The target is a DUF2508 domain-containing protein from Clostridium.

Target sequence: MVIDDFMNKRNEMTKEELLISIEEVVKELEAIRNYFDNVSDAKLIEVAVYTEAAIKSKYDFLLKEAKKRGINSGRIA

Starting minibinder: MSPKQRRERRSRRTVRTGSIRVIASLENHIRFFRSLQREDPGSRTINRYIRENERAKARLEALIVRIDAADAAADAAAGLPPDAN

The predicted pose of the binder on its target:
């Protein structure tokens, strides 16, 4: 058993890693939109909206973290 | 069968493929939030994010089941044998 300590040292993200992670989530949100594009079924649109909201939770977390560190929105918006 | 029915099947299959890929993204996000939860187990915000992502994953899984049922029903109406899957 050599995996016992891998959860012990969760290092804080660097500013660069944080910005990259935000950009990645933005791309995930765009991909969701592309997958469900041209869907006219109301139930499928509802699923797409809920799924987008769930993925956005990581975006919201990362934005809050960037704000704590004083990273201004001019690069993030 | 009809051109309209073929277009609808293609659309369902596209949504199915996308749903599988988005489920993988949701699973990655759940792992991310669960690692943060270990560091802050009482965080109501992180716990809410995990629940939201788990519910979205479950909705996509249910959608895939509905898509497969719709395709099976279309095959039956056309007289095609059921898929062995």
């Amino acid at each position: 058993m050599v995996i016992d300590d891998f959860m012990n040292k969760r290092n804080e993200m660097t500013k660069e890693e944080l910005l990259i992670s935000i950009e990645e989530v933005v791309k995930e949100l765009e991909a969701i939109r592309n997958y469900f594009d041209n869907v006219s079924d109301a139930k499928l649109i509802e699923v797409a909206v809920y799924t987008e909201a769930a993925i956005k939770s990581k975006y919201d977390f990362l934005l809050k973290e960037a704000k704590k560190r004083g990273i201004n929105s001019g690069r993030i918006a | 069968m009809s051109p309209k029915q073929r277009r609808e099947r293609r659309s369902r299959r596209t949504v199915r493929t996308g749903s599988i890929r988005v489920i993988a993204s949701l699973e990655n996000h759940i792992r991310f939030f669960r690692s943060l939860q270990r560091e802050d187990p009482g965080s109501r915000t992180i716990n809410r994010y995990i629940r939201e992502n788990e519910r979205a994953k479950a909705r996509l899984e249910a959608l895939i089941v509905r898509i497969d049922a719709a395709d099976a029903a279309a095959d039956a109406a056309a007289g095609l044998p059921p898929d062995a899957n």

All structures and all statements about binding here come from computation, not from experiment.

The first mutant combines F33Y and A56L. In binder helix 1, Phe33 packs against target Ser57, Lys58 and Phe61, while Ala56 in helix 2 grazes target Tyr50, Thr51 and Ala54. The pair is a far poorer predicted binder than the starting design, with no reliable binding mode. Both side chains grow, so either could crowd the interface.

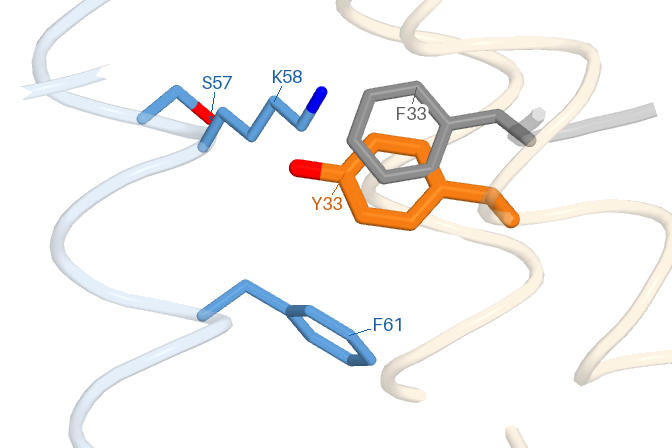
F33Y beside target Ser57, Lys58 and Phe61, with the old side chain gray, the new one orange and target residues blue. In every panel, a dashed line is a polar contact in that particular model; the text counts only contacts that most of the models share.

G18L and F32L alter helix 1, where Gly18 lies at the edge of target Tyr35 and Phe32 rests on target Lys58 and Phe61. The modelled interface deteriorates sharply, leaving the binder's placement uncertain. Leucine may cover Phe61 less well than a ring does, or may not fit the glycine's space.

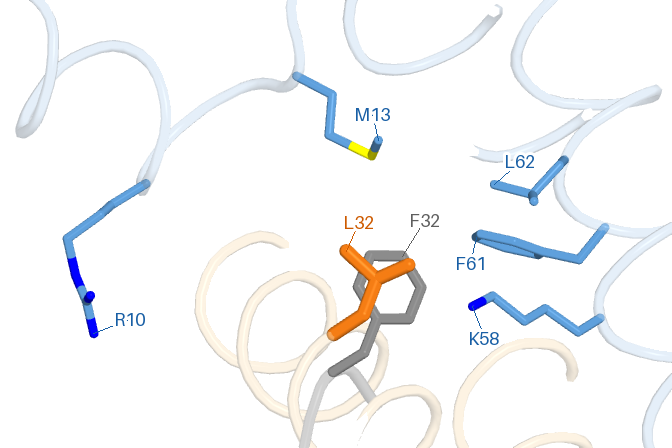
F32L with target Lys58, Phe61 and Leu62.

Y49F and R66K fall in helix 2, where Tyr49 leans on target Ser57 and Arg66 just reaches target Lys43. This mutant scores far below the start and yields no trustworthy pose. The contacts do not explain so large a loss from such conservative mutations.

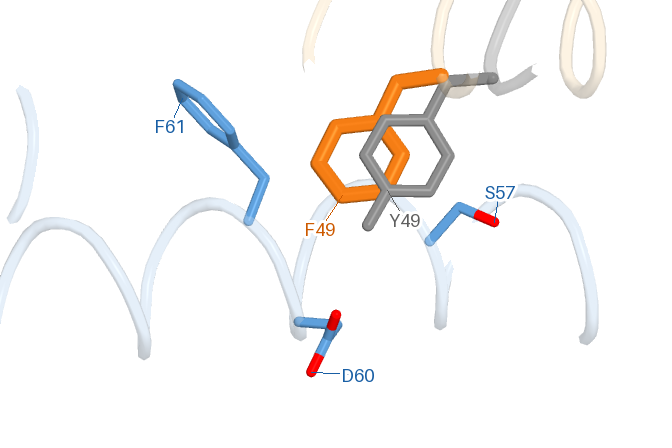
Y49F with target Ser57, Asp60 and Phe61.

H29P, F33E, Y49H and E52W come together. Binder His29 hydrogen-bonds to target Glu28 and packs against Ile55 and Lys58. Binder Phe33 and Tyr49 share target Ser57, which Glu52 of helix 2 also brushes. The set is predicted to destabilize the complex severely, and no dependable arrangement emerges. Proline can disrupt a helix and glutamate suits an aromatic patch poorly, though neither is tested alone.

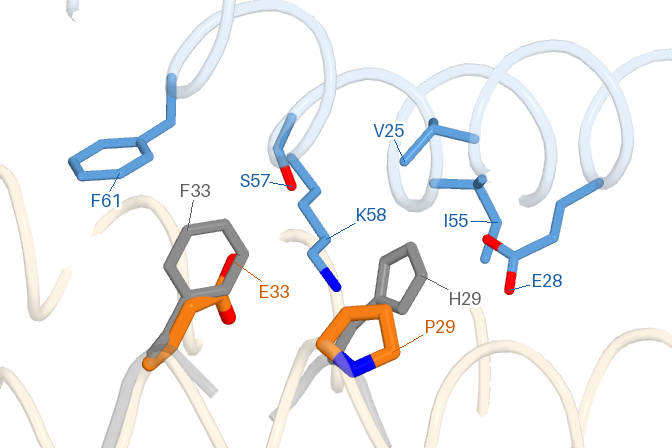
H29P and F33E, laid onto the earlier pose, with target Glu28, Ile55, Lys58 and Phe61.

R21L and N53E replace two polar contacts. Arg21 in helix 1 packs against and hydrogen-bonds to target Tyr35, and Asn53 in helix 2 bonds to target Ser57 and the Ala54 backbone. The modelled interaction gets much weaker, without a settled pose. Neither new side chain normally donates hydrogen bonds, a plausible cause.

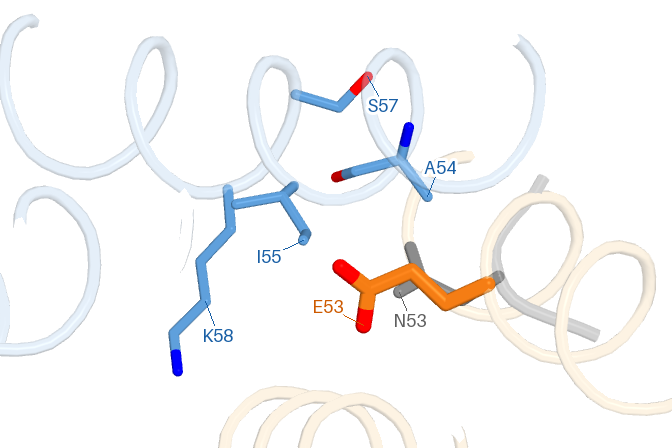
N53E with target Ala54 and Ser57.

L26F and S35D change helix 1, where Leu26 sits against target Ile55 and Ser35 skims target Met7. The result is a much poorer predicted binder that cannot be placed with confidence. The ring may be too bulky beside Ile55, although the added charge could also contribute.

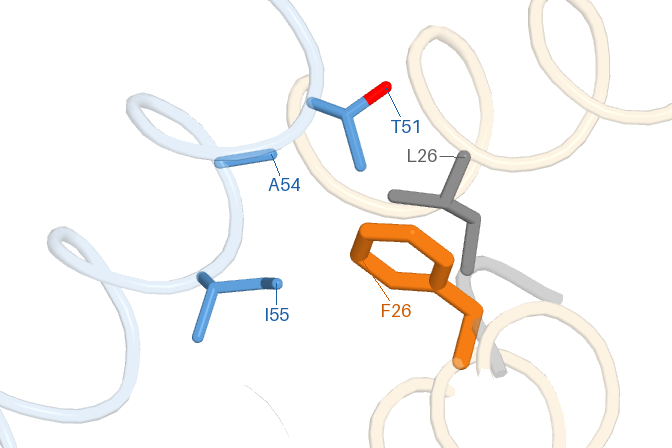
L26F with target Thr51, Ala54 and Ile55.

L26A and Y49I shrink the binder residues that meet target Ile55 and Ser57, respectively. The mutant scores well below the start, again by a large margin and with its pose unresolved. Lost packing surface on both helices is a likely reason.

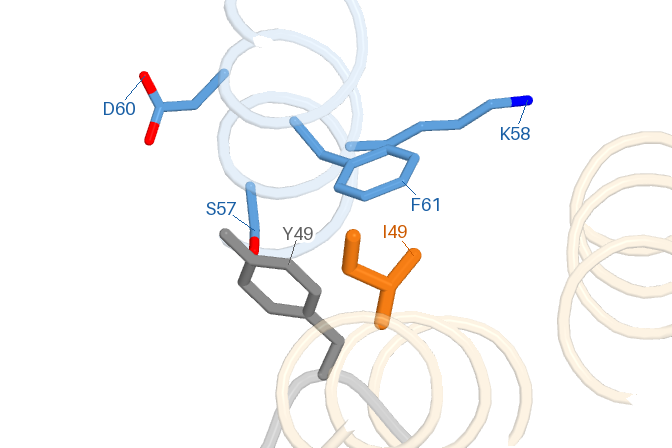
Y49I with target Ser57, Asp60 and Phe61.

The next mutant carries G18F, F32E, R38W and R59Q. Binder Gly18 borders target Tyr35, Phe32 covers target Lys58 and Phe61, Arg38 has no lasting contact, and Arg59 in helix 2 lies along target Tyr50. The modelled interface deteriorates greatly, and no clear binding mode remains. Placing a carboxylate against Phe61 is one suspect among several.

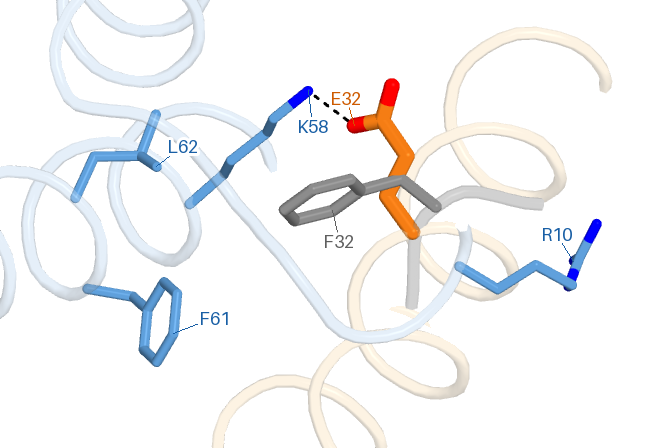
F32E with target Lys58 and Phe61.

V15I, S19A and V22L in helix 1 are paired with the loop mutation D83G. Val15 packs against target Phe36, Ser19 grazes that ring, Val22 meets target Ile32, and Asp83 makes no stable contact. The mutant is a better predicted binder and becomes the current lead, with all four mutations kept. Binder Ile15 stays on Phe36, and Ala19 and Gly83 hold no steady contacts. Binder Leu22 now spans target Ile32, Tyr35 and Thr51, while Leu60 gains target Val47. Fuller hydrophobic packing probably helps, though no single mutation can be credited.

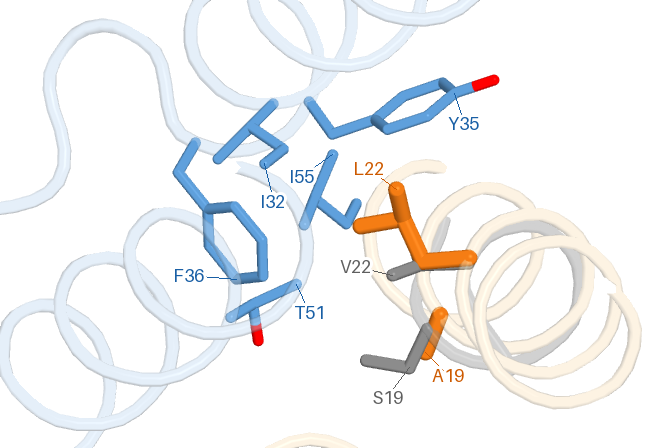
V22L and S19A with target Ile32, Tyr35, Phe36 and Thr51.

H29L and E52R are made on this lead. His29 bonds to target Glu28 and contacts Ile55 and Lys58, whereas Glu52 only brushes target Ala54 and Ser57. The pair is predicted to destabilize the complex greatly, leaving no credible pose. Leucine cannot supply the hydrogen bond to Glu28, which may account for the loss.

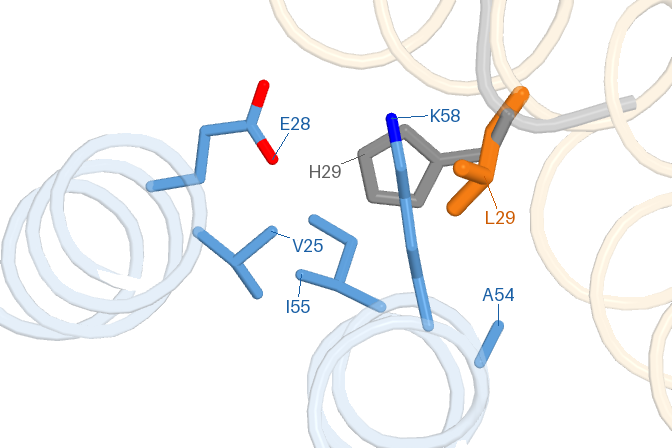
H29L, laid onto the earlier pose, with target Glu28, Ile55 and Lys58.

S25D and S35T affect helix 1, where Ser25 hydrogen-bonds to target Glu28 and Ser35 lightly contacts target Lys9. The modelled interaction gets weaker. Asp25 still packs against Glu28 but brings a negative charge to it, so repulsion is the likely cause. Binder Thr35 makes no steady contact, and Phe33 loses target Ser57.

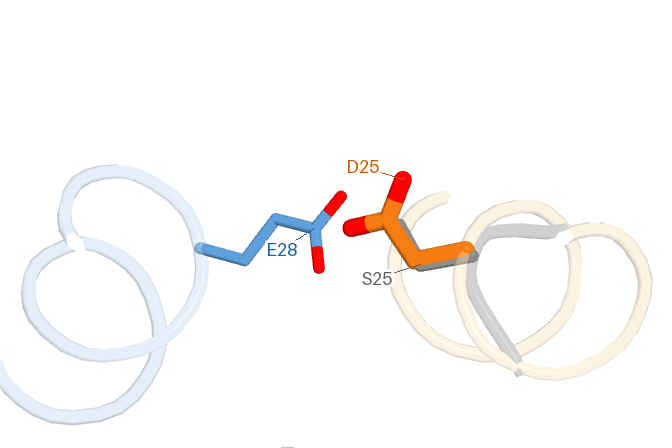
S25D with target Glu28.

E52R returns, now with R66D. In the lead, Glu52 skirts target Ala54 and Ser57, and Arg66 sits near the similarly charged target Lys43. The modelled interface improves, and this mutant becomes the current lead. Arg52 packs against target Ala53 and Ala54 and hydrogen-bonds to Ser57, while Asp66 forms a salt bridge with Lys43. Binder Ile15 gains target Leu44 and Leu22 gains Phe36, although binder Ser25 and Asn53 lose their bonds to Glu28 and Ser57. Longer reach and matched charge could both contribute, and the result points to H29L as the liability in the earlier pairing.

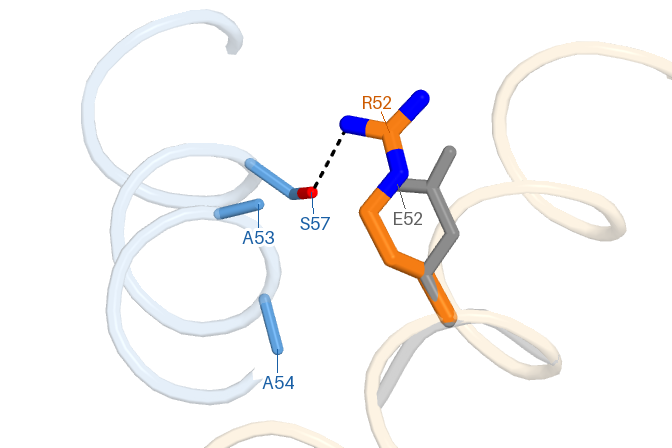
E52R with target Ala53, Ala54 and Ser57.

A19V and L60E involve Ala19, at the fringe of target Tyr35, and Leu60, which packs from helix 2 against target Val47. This mutant scores far below the current lead. Val19 remains peripheral, while Glu60 keeps Val47 and hydrogen-bonds to target Thr51. Binder Leu26 and Leu63 add contacts, but Leu22 loses target Phe36. The cost of burying a charge beside Val47 may outweigh the new bond.

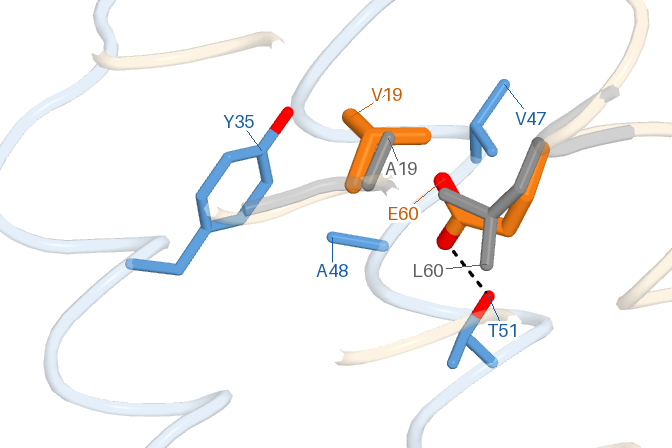
L60E and A19V with target Tyr35, Val47 and Thr51.

F33Y is next combined with L60I. Phe33 contacts target Ser57, Lys58 and Phe61, and Leu60 contacts target Val47. The modelled interaction gets far weaker. Tyr33 packs against Lys58 and bonds to its backbone but gives up Ser57 and Phe61, while Ile60 shifts from Val47 to target Thr51. The hydrogen bond apparently cannot make up for the lost hydrophobic contacts.

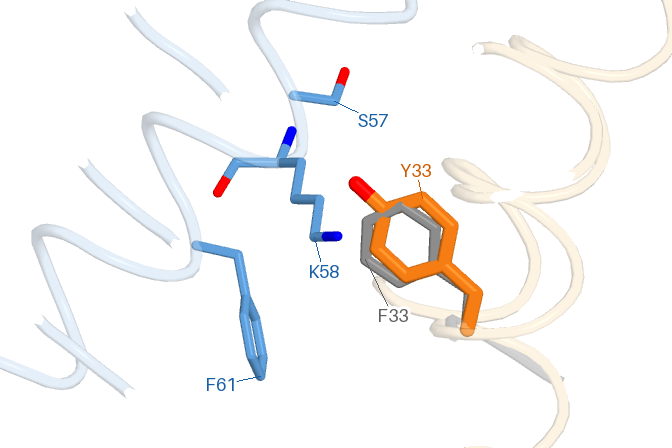
F33Y with target Ser57, Lys58 and Phe61.

S25A and L26A trim neighbors in helix 1. In the current lead, Ser25 only grazes target Glu28 and Ile55, whereas Leu26 packs against Ile55. The mutant is a poorer predicted binder. Ala25 keeps the same light contacts, Ala26 no longer holds the target, and binder Arg52 loses target Ala53. Uncovering Ile55 is the likeliest explanation.

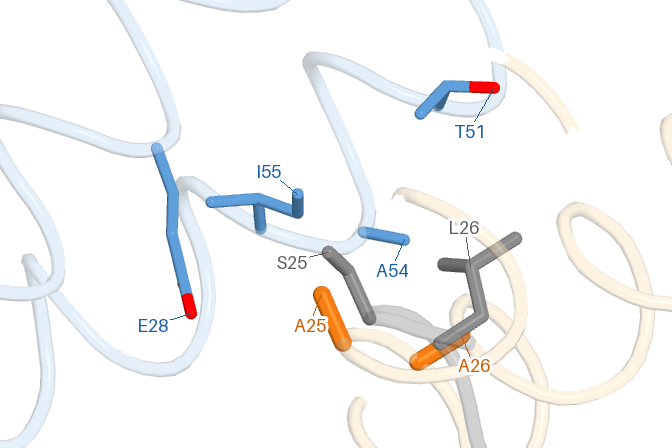
L26A and S25A with target Glu28 and Ile55.

S43D changes a binder loop residue with no steady target contact, and D66E lengthens the side chain paired with target Lys43. The two are predicted to stabilize the complex, and both pass into the current lead. Asp43 makes no lasting contact, and Glu66 keeps the salt bridge. Binder Arg59 gains a salt bridge with target Glu46 and Ser25 regains target Glu28, while Leu22 loses target Phe36. The longer acid may let the helices settle more favorably, but the cause is not isolated.

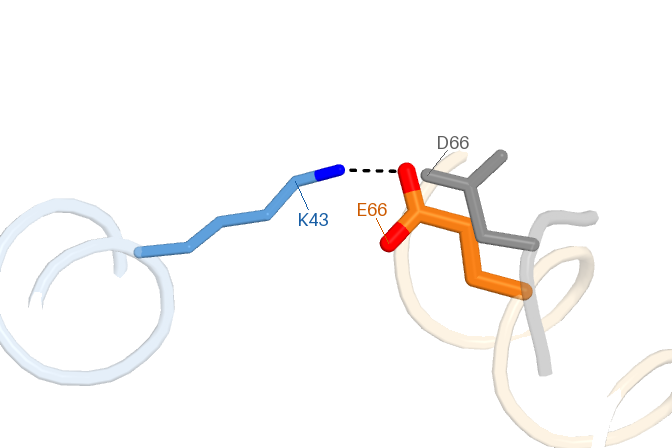
D66E with target Lys43.

R21F, F32L, S35G and R59H are introduced together. Arg21 bonds to target Tyr35, Phe32 lies against target Lys58 and Phe61, Ser35 has no regular partner, and Arg59 engages target Glu46 and Tyr50. The modelled interface deteriorates drastically, and the pose becomes indeterminate. Removing both arginines and the ring probably costs several anchors, and glycine may loosen helix 1.

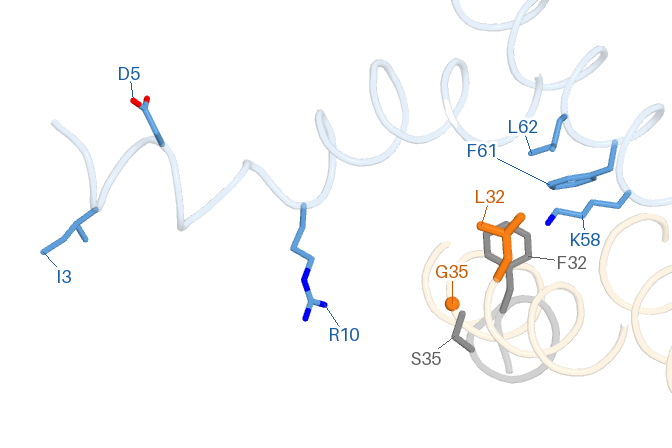
F32L and S35G with target Arg10, Lys58 and Phe61.

The best design is the lead that acquired S43D and D66E. It scores far above the start and has a confidently predicted interface. Its net mutations are V15I, S19A, V22L, S43D, E52R, R66E and D83G.

Final sequence: MSPKQRRERRSRRTIRTGAIRLIASLENHIRFFRSLQREDPGDRTINRYIRRNERAKARLEALIVEIDAADAAADAAAGLPPGAN

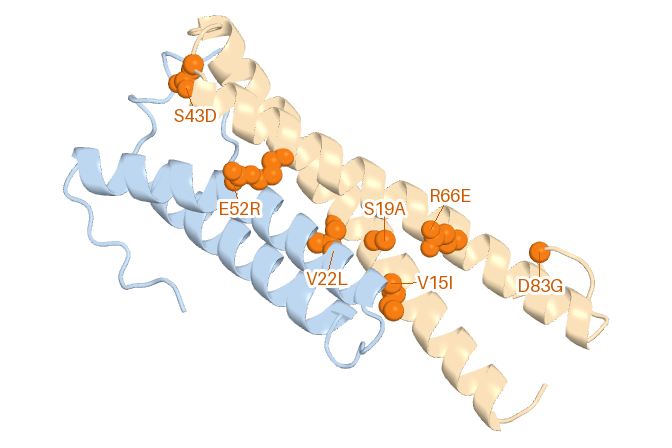
The final complex, with the target pale blue, the binder pale orange and side chains that differ from the start as orange spheres.

The predictions favor a binder that covers this target's hydrophobic surface with well-fitted nonpolar side chains. Binder Ile15 and Leu63 meet target Phe36, Leu22 spans Ile32, Tyr35 and Thr51, Leu26 covers Ile55, and Leu60 covers Val47. Phenylalanines at binder positions 32 and 33 pack against target Lys58 and Phe61, with Tyr49 alongside on Ser57.

Around this core, the models favor complementary polar groups: binder Ser25 and His29 for target Glu28, Arg21 for Tyr35, Arg52 for Ser57, Asn53 for the Ala54 backbone, Arg59 for Glu46, and an acid at position 66 for Lys43. They disfavor an acid facing Glu28, a charge beside Val47, resizing binder Leu26, and replacing His29 or either phenylalanine. Because every mutant carries several mutations, these preferences remain inferences.